# Antibody substitutions against Trehalose PTS II ABC

The target is Trehalose PTS II ABC from Ligilactobacillus acidipiscis.

Target sequence: MALMFGFKKKSSKIELLAPSDGAVIDLSDTSDPVFSTGAMGIGFGLEPTDGSIYAPVAGKVTLIAETKHAIGFETSDGLQVLIHLGIDTVELKGRAFQLDVSQGQRVQAHTKLGTMNLRQIKAAGYKTTILTVITNSGELDLDFDLTTGETQSGRSVAQVTKK

Starting antibody Fv, numbered sequentially along each chain: VH: EVQLVESGGGLVQPGGSLRLSCAASGFTSFLTITHWVRQSPGKGLEWVARIGIRSGDTRYADSVKGRFTISADTSKNTAYLQMNSLRAEDTAIYYCSRGDAERSIGMFYWGQGTLVTVSS VL: DIQMTQSPILLSASVGDRVTITCRASQDIGYYLAWYQQRTNGSPRLLIYSASRLQSGVPSRFSGSRSGTDFTLTISSLQPEDEADYYCQQNYFDPQTFGAGTKVEIK

In silico complex, binder last:
Amino acid sequence: MALMFGFKKKSSKIELLAPSDGAVIDLSDTSDPVFSTGAMGIGFGLEPTDGSIYAPVAGKVTLIAETKHAIGFETSDGLQVLIHLGIDTVELKGRAFQLDVSQGQRVQAHTKLGTMNLRQIKAAGYKTTILTVITNSGELDLDFDLTTGETQSGRSVAQVTKK
Amino acid sequence: EVQLVESGGGLVQPGGSLRLSCAASGFTSFLTITHWVRQSPGKGLEWVARIGIRSGDTRYADSVKGRFTISADTSKNTAYLQMNSLRAEDTAIYYCSRGDAERSIGMFYWGQGTLVTVSS
Amino acid sequence: DIQMTQSPILLSASVGDRVTITCRASQDIGYYLAWYQQRTNGSPRLLIYSASRLQSGVPSRFSGSRSGTDFTLTISSLQPEDEADYYCQQNYFDPQTFGAGTKVEIK
Repeated sequence: MALMFGFKKKSSKIELLAPSDGAVIDLSDTSDPVFSTGAMGIGFGLEPTDGSIYAPVAGKVTLIAETKHAIGFETSDGLQVLIHLGIDTVELKGRAFQLDVSQGQRVQAHTKLGTMNLRQIKAAGYKTTILTVITNSGELDLDFDLTTGETQSGRSVAQVTKK
Repeated sequence: EVQLVESGGGLVQPGGSLRLSCAASGFTSFLTITHWVRQSPGKGLEWVARIGIRSGDTRYADSVKGRFTISADTSKNTAYLQMNSLRAEDTAIYYCSRGDAERSIGMFYWGQGTLVTVSS
Repeated sequence: DIQMTQSPILLSASVGDRVTITCRASQDIGYYLAWYQQRTNGSPRLLIYSASRLQSGVPSRFSGSRSGTDFTLTISSLQPEDEADYYCQQNYFDPQTFGAGTKVEIK
């Protein structure tokens, strides 16, 4: 019993990395009420300046949306993390996205996941905001500490602490 | 294949309590919000509450705040509405509804409803 | 709270008619508006989401549009099975709110 509890005492802090170059904003400042109200979990927005998309966490890819606009991860600490590429972009039917990872694949933090075509998304009338959320935050007692502002992919922008 | 089934409705006296259940099948998405919506005779639809199933985020209509509690058990794919301090005006058919993963926060799927009658 | 003012309350029309139902939001809700159909003894059914997007399986005679805070549901050629109650709903703000409904009757 003690050894199993010892394994569960690995780091209680988990870093979320910026999934692209751009500007980090509070989730509540994003325009999609499903995300901005916290209905899908706690997290942050990023207004990208580049279309290259990187893993915000190390973990297993548990979800790839059929239309390629969303990718879900499970961390070794049990966080379910989702990145959602743009707002209402499911309506693009997979256009503008190219993903280089598969469901079931393990990735390291900052692994390149693929690309989103920022110009094509904007030309179709959609916002390119990238939403990063912890979808099972209600099942966990988490502290969330976000650093907003300009950043580069792979920089730590949020620290998540399991209480 | 996607199915929502409400249960737990019935006749209750004012001041009483009921717990409604909404059992879901065919849903596997992280991205779902469950709503309760009620419809009373001669009235239209009234949104009651919503829950982000995994996030735990809850929101309520003012008419039910402090009396109703929405909850979910993700292991059973079931949402609940605990209704306390029931009043005659709570008499309605109660529907649960769920979004379709990623397609907006619209109410894409609806159950058949369960009748709650609050009467002496 | 957002009021959704729906009109008309009752609409009586013949098969083949073009009918419109309007819904006005008391403030800007963007495109976060849905239209539902409810037939007698049935549950509500989604017709239109995001103001103008047709739900899968809904006949193409249904369409939705937005001009500012004014939203319209159009049935281009009314069919007997379209006899129902119709509701608009905003889902941008909590509490989410429905219009009072429009009963569509066939003459």

All structures and binding effects here are model predictions, not experimental findings.

## Heavy-chain F30L+R50I+G56S and light-chain R53K

Heavy-chain F30 packs against target L63 and T135, R50 hydrogen-bonds to target T37, and G56 grazes target G138. Light-chain R53 forms a salt bridge with target E91 and a hydrogen bond with target Y126. Modelled with the target, this candidate appears to be a far weaker binder than the starting design. It has no reliable pose, so no individual substitution can be blamed.

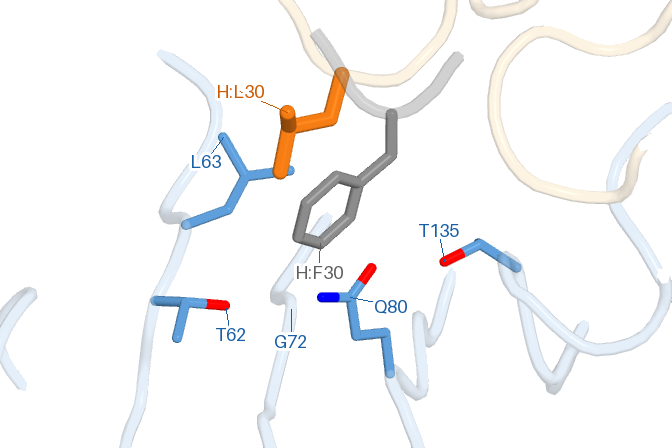
Heavy-chain F30L near target L63, Q80 and T135, with the old side chain gray, the new one orange and target residues blue. In every panel, a dashed line is a polar contact in that particular model; the discussion ignores those that don't recur across predictions.

## Heavy-chain R54S and light-chain R53N

Heavy-chain R54 and light-chain R53 form salt bridges with target E139 and E91, respectively. With these substitutions, the binder is predicted to grip the target less well, and the starting design stays. Heavy-chain S54 keeps a backbone hydrogen bond to target G138, while light-chain N53 hydrogen-bonds to target E91 and K93. Both salt bridges disappear, but whether either loss causes the decline is unresolved.

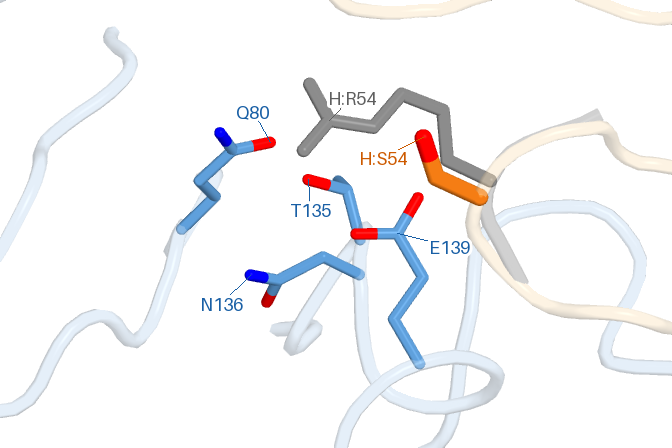
Heavy-chain R54S near target N136 and E139.

## Heavy-chain G56R and light-chain Y31K

Heavy-chain G56 only brushes target G138, and light-chain Y31 has no persistent contact. The pair is expected to tighten binding and is carried forward. Heavy-chain R56 packs against target G138, and light-chain K31 forms a salt bridge with target D88. Both add positive charge near acidic target residues, which plausibly explains their joint benefit.

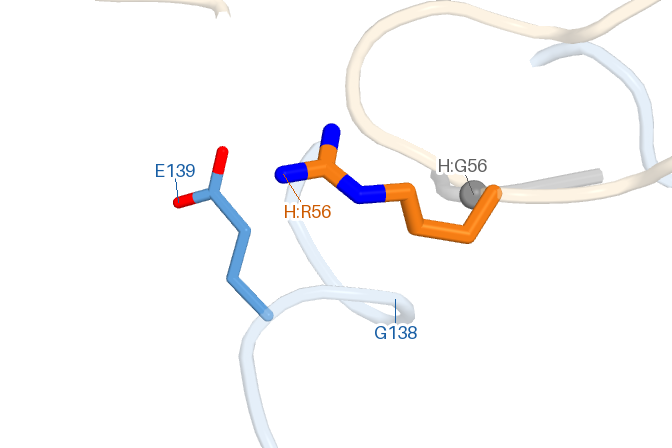
Heavy-chain G56R near target G138 and E139.

## Heavy-chain D100E

Heavy-chain D100, in CDR-H3, makes no lasting target contact. The resulting candidate is predicted to bind about as tightly as the best design so far and is not kept. Heavy-chain E100 also stays out of contact, although nearby E102 now packs against target H84. Lengthening an unengaged acidic side chain apparently matters little.

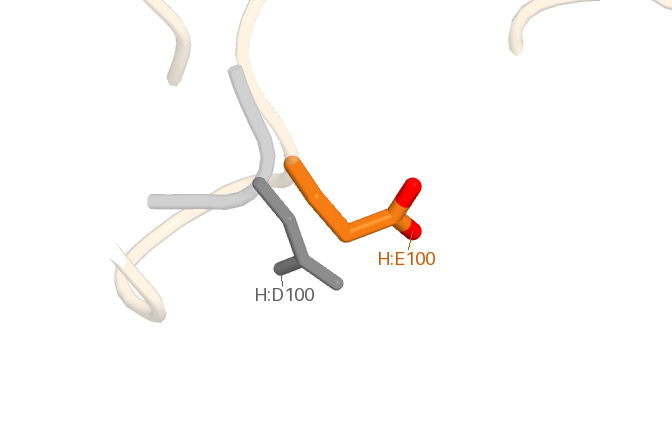
Heavy-chain D100E, with no target residue close enough to be drawn.

## Heavy-chain T32G+R103G

Heavy-chain T32 has no stable contact, whereas R103 forms a salt bridge with target E91. The modelled variant seems to be a weaker binder and is dropped. Heavy-chain G32 and G103 only skim target M40 and V34, respectively. Light-chain K31 now pairs with target E91, but light-chain Y49 loses its hydrogen bond there, and heavy-chain A101 leaves target M40. These losses, or the extra flexibility of glycine, may explain the decline.

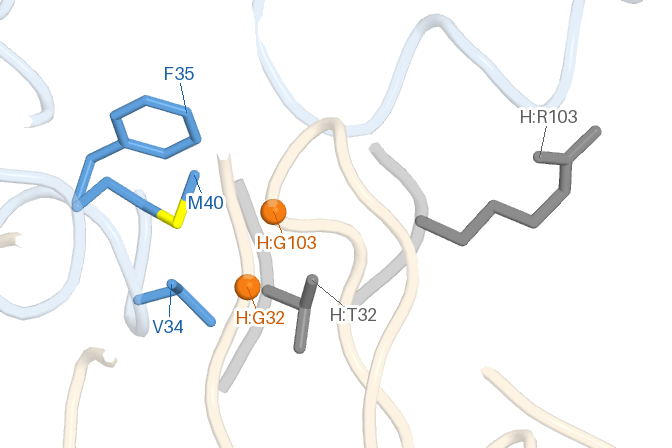
Heavy-chain T32G+R103G near target V34, F35 and M40, with the old binder laid onto the new pose.

## Heavy-chain R50N and light-chain Y32F+Y49W+Y92F

Heavy-chain R50 hydrogen-bonds to target T37. Light-chain Y32 and Y92 pack against target P33, while Y32 and Y49 hydrogen-bond to the target S31 backbone and target E91, respectively. With this set, the predicted grip is much worse, and the candidate is rejected. The model finds no dependable pose. Removing the tyrosine hydroxyls and shortening heavy-chain R50 could each cost hydrogen bonds.

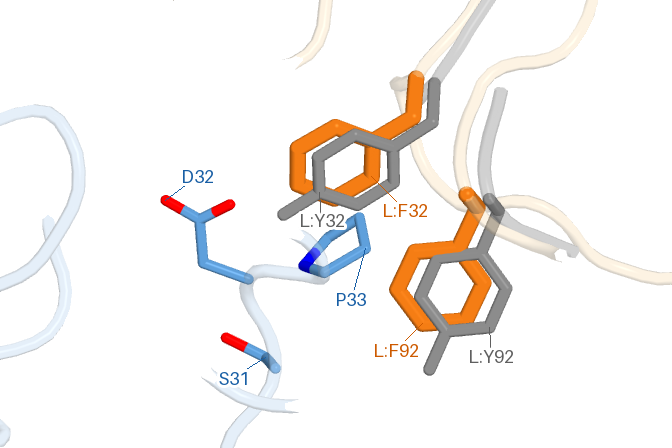
Light-chain Y32F+Y92F near target S31, D32 and P33, with the variant laid onto the earlier design's pose.

## Heavy-chain R56S and light-chain Y92E

Heavy-chain R56 rests on target G138, and light-chain Y92 on target P33. The pair is expected to leave the binder far more loosely bound and is discarded. Its placement on the target is uncertain. Both substitutions make the binder more negative, which may suit this acidic surface poorly.

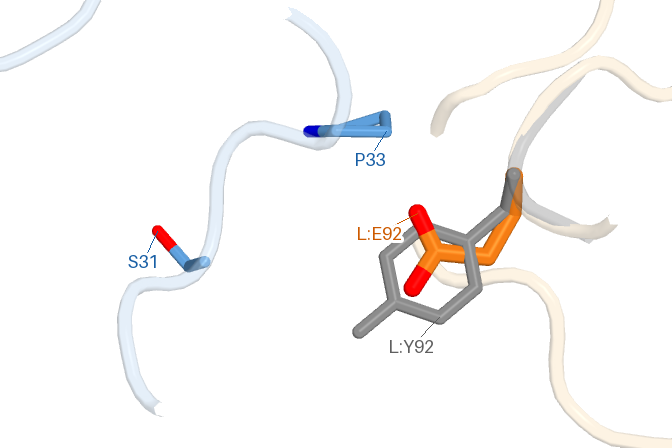
Light-chain Y92E near target S31 and P33, with the variant laid onto the earlier design's pose.

## Heavy-chain R54G+E102L

Heavy-chain R54 contacts target Q80, N136 and G138 and forms a salt bridge with target E139. Heavy-chain E102 hydrogen-bonds to target H69 and H84. This candidate is a tighter predicted binder and becomes the best design so far.

Heavy-chain G54 retains the backbone bond to target G138, and F30 gains packing against target Q80, T135 and N136. Heavy-chain L102 packs against target L63, with its backbone hydrogen-bonded to target H69. Glycine may make room for the phenylalanine while leucine supplies a nonpolar contact, together outweighing the lost polar interactions.

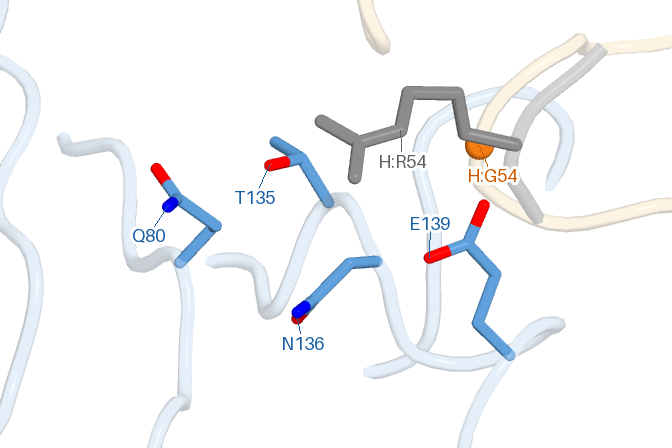
Heavy-chain R54G near target Q80, T135, N136 and E139.

## Heavy-chain G54D and light-chain K31I+Y32E+R53T

Heavy-chain G54 bonds to the target G138 backbone. Light-chain K31 and R53 form salt bridges with target E91, and Y32 contacts target P33 and D88. In the model, this variant looks like a far weaker binder and is set aside. No credible pose emerges. Removing positive charges while adding acids near target D88, E91 and E139 plausibly creates repulsion.

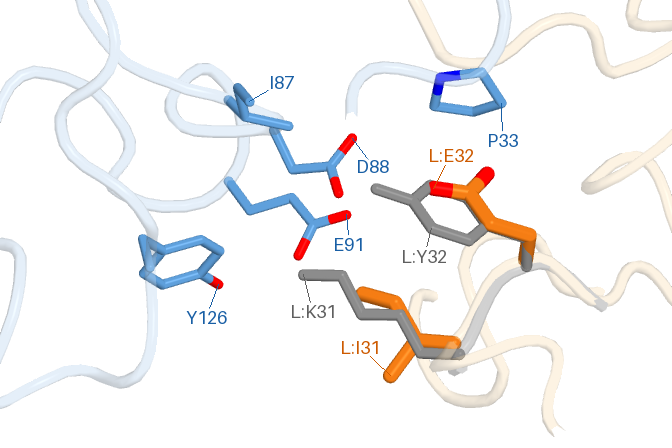
Light-chain K31I+Y32E near target P33, D88 and E91, with the variant laid onto the earlier design's pose.

## Heavy-chain G54A and light-chain K31N

Heavy-chain G54 meets target G138 through its backbone, while light-chain K31 packs against target D88 and pairs with target E91. With both replaced, the computed grip is weaker, so neither substitution is kept. Light-chain N31 has no steady contact. Heavy-chain A54 packs against target N136, while F30 loses its packing on target Q80, T135 and N136. The missing charge, crowding by the new methyl group, or both may be responsible.

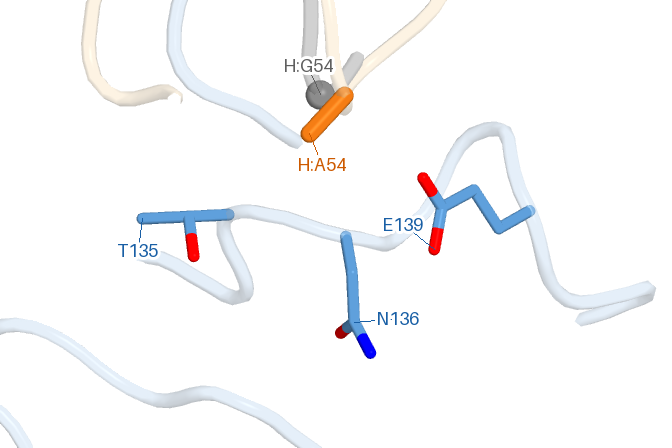
Heavy-chain G54A near target T135, N136 and E139.

## Heavy-chain G99M

Heavy-chain G99, in CDR-H3, has no consistent target contact. The substitution is expected to strengthen binding and is carried forward. Heavy-chain M99 packs against target V34, while I33 shifts from that residue to target A39, and L102 gains target A70. The flexible, nonpolar methionine probably fills space beside the valine.

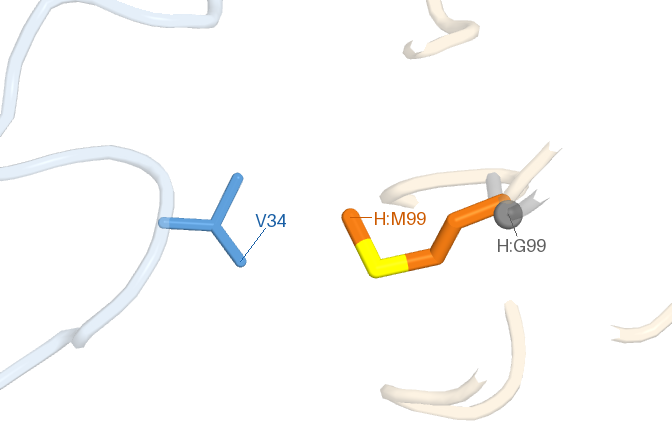
Heavy-chain G99M near target V34.

## Heavy-chain G52V

Heavy-chain G52, in CDR-H2, lightly touches target A39. The resulting candidate is a much looser predicted binder than the best design so far, which stands. Heavy-chain V52 packs against target A39 and M40, but I33, R50 and D57 lose contacts with target A39, T37 and G38, respectively. The branched side chain probably wedges apart a close-fitting region.

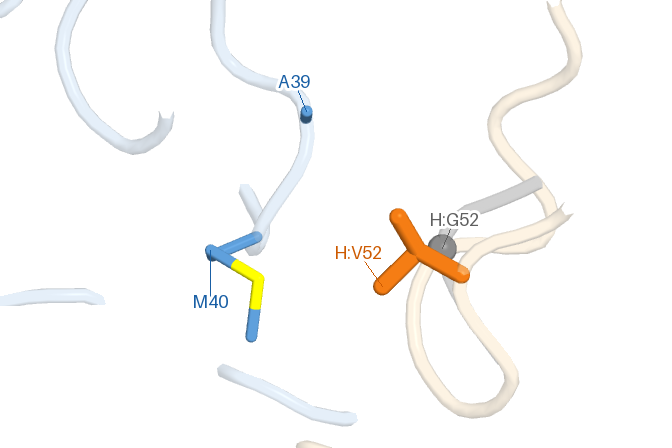
Heavy-chain G52V near target A39 and M40.

## Heavy-chain I53V+S104G and light-chain N91S+Y92Q

Heavy-chain I53 and S104 lack steady contacts. Light-chain N91 grazes target P33, and Y92 packs against it. The modelled variant appears to be a stronger binder, and the whole set is retained. Heavy-chain V53 and G104 remain out of contact, while light-chain S91 and Q92 only brush target P33. Heavy-chain S55 trades a backbone hydrogen bond with target T135 for a bond to the target G38 backbone. These contacts do not readily explain the gain.

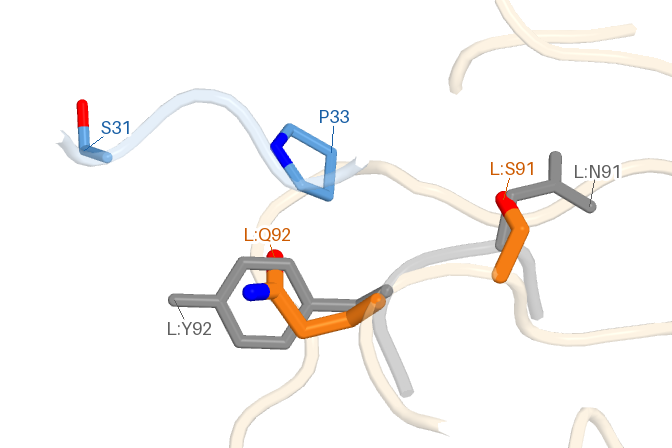
Light-chain N91S+Y92Q near target S31 and P33.

## Heavy-chain L31Y+I33V+S55A and light-chain R53P

Heavy-chain L31 packs against target M40, L82 and T135, and I33 against target A39 and M40. Heavy-chain S55 hydrogen-bonds to the backbone of target G38 and A39, and light-chain R53 packs against target E91. With these substitutions, the predicted grip is about the same, and they are not adopted.

Heavy-chain Y31 exchanges target M40 for L63, and V33 makes only glancing contacts. Heavy-chain A55 packs against target M40 and bonds to the target T135 backbone, while light-chain P53 still rests on target E91. Gains and losses may cancel.

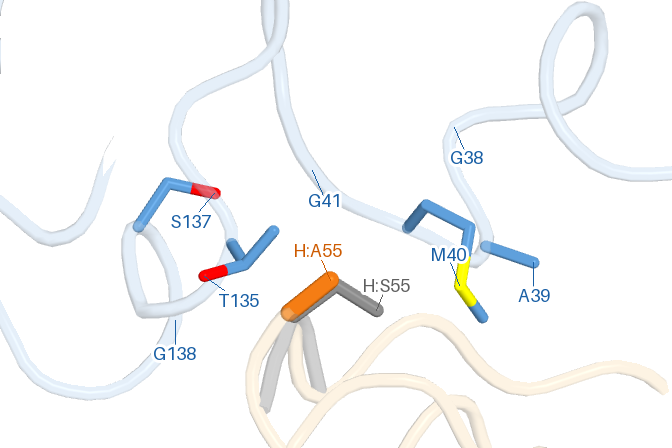
Heavy-chain S55A near target G38, A39, M40 and T135.

## Final design

The best design carries heavy-chain I53V+R54G+G56R+G99M+E102L+S104G and light-chain Y31K+N91S+Y92Q. It is predicted to bind far better than the starting design, with a confidently modelled interface.

Final sequence: VH: EVQLVESGGGLVQPGGSLRLSCAASGFTSFLTITHWVRQSPGKGLEWVARIGVGSRDTRYADSVKGRFTISADTSKNTAYLQMNSLRAEDTAIYYCSRMDALRGIGMFYWGQGTLVTVSS VL: DIQMTQSPILLSASVGDRVTITCRASQDIGKYLAWYQQRTNGSPRLLIYSASRLQSGVPSRFSGSRSGTDFTLTISSLQPEDEADYYCQQSQFDPQTFGAGTKVEIK

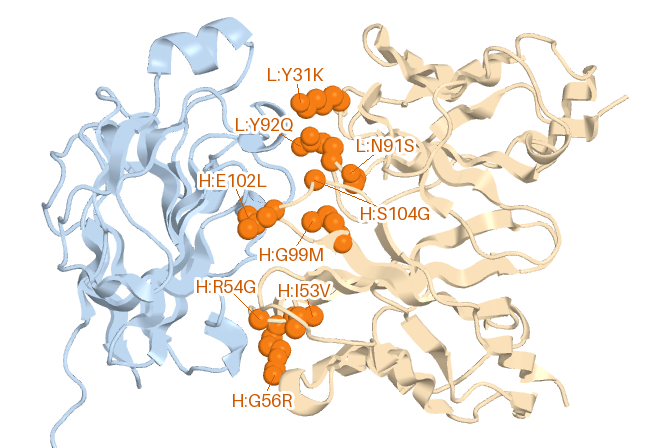
The final complex, with the target pale blue, the binder pale orange and side chains that differ from the start as orange spheres.

## What the target wants from a binder

The predictions favor nonpolar side chains at heavy-chain L31, I33, M99, A101, L102 and I105, covering target P33, V34, A39, M40, L63, A70 and L82. Of these, only M99 has a benefit shown in isolation. Heavy-chain F30 adds aromatic packing against target Q80, T135 and N136.

Acidic target residues appear to suit positive partners, with light-chain K31 at target D88 and E91 and heavy-chain R56 at target E139. Hydrogen bonds come from heavy-chain R50, S55 and R59 along target T37 to A39, and from light-chain Y32 at target D88. Not every salt bridge is needed, as heavy-chain R54G shows.

The predictions favor glycine at heavy-chain position 52 and, less conclusively, at 54. They argue against bulk that disrupts neighboring contacts, against replacing heavy-chain R50 together with other polar contacts, and against trading positive charge for acidic side chains near the target's acidic patches.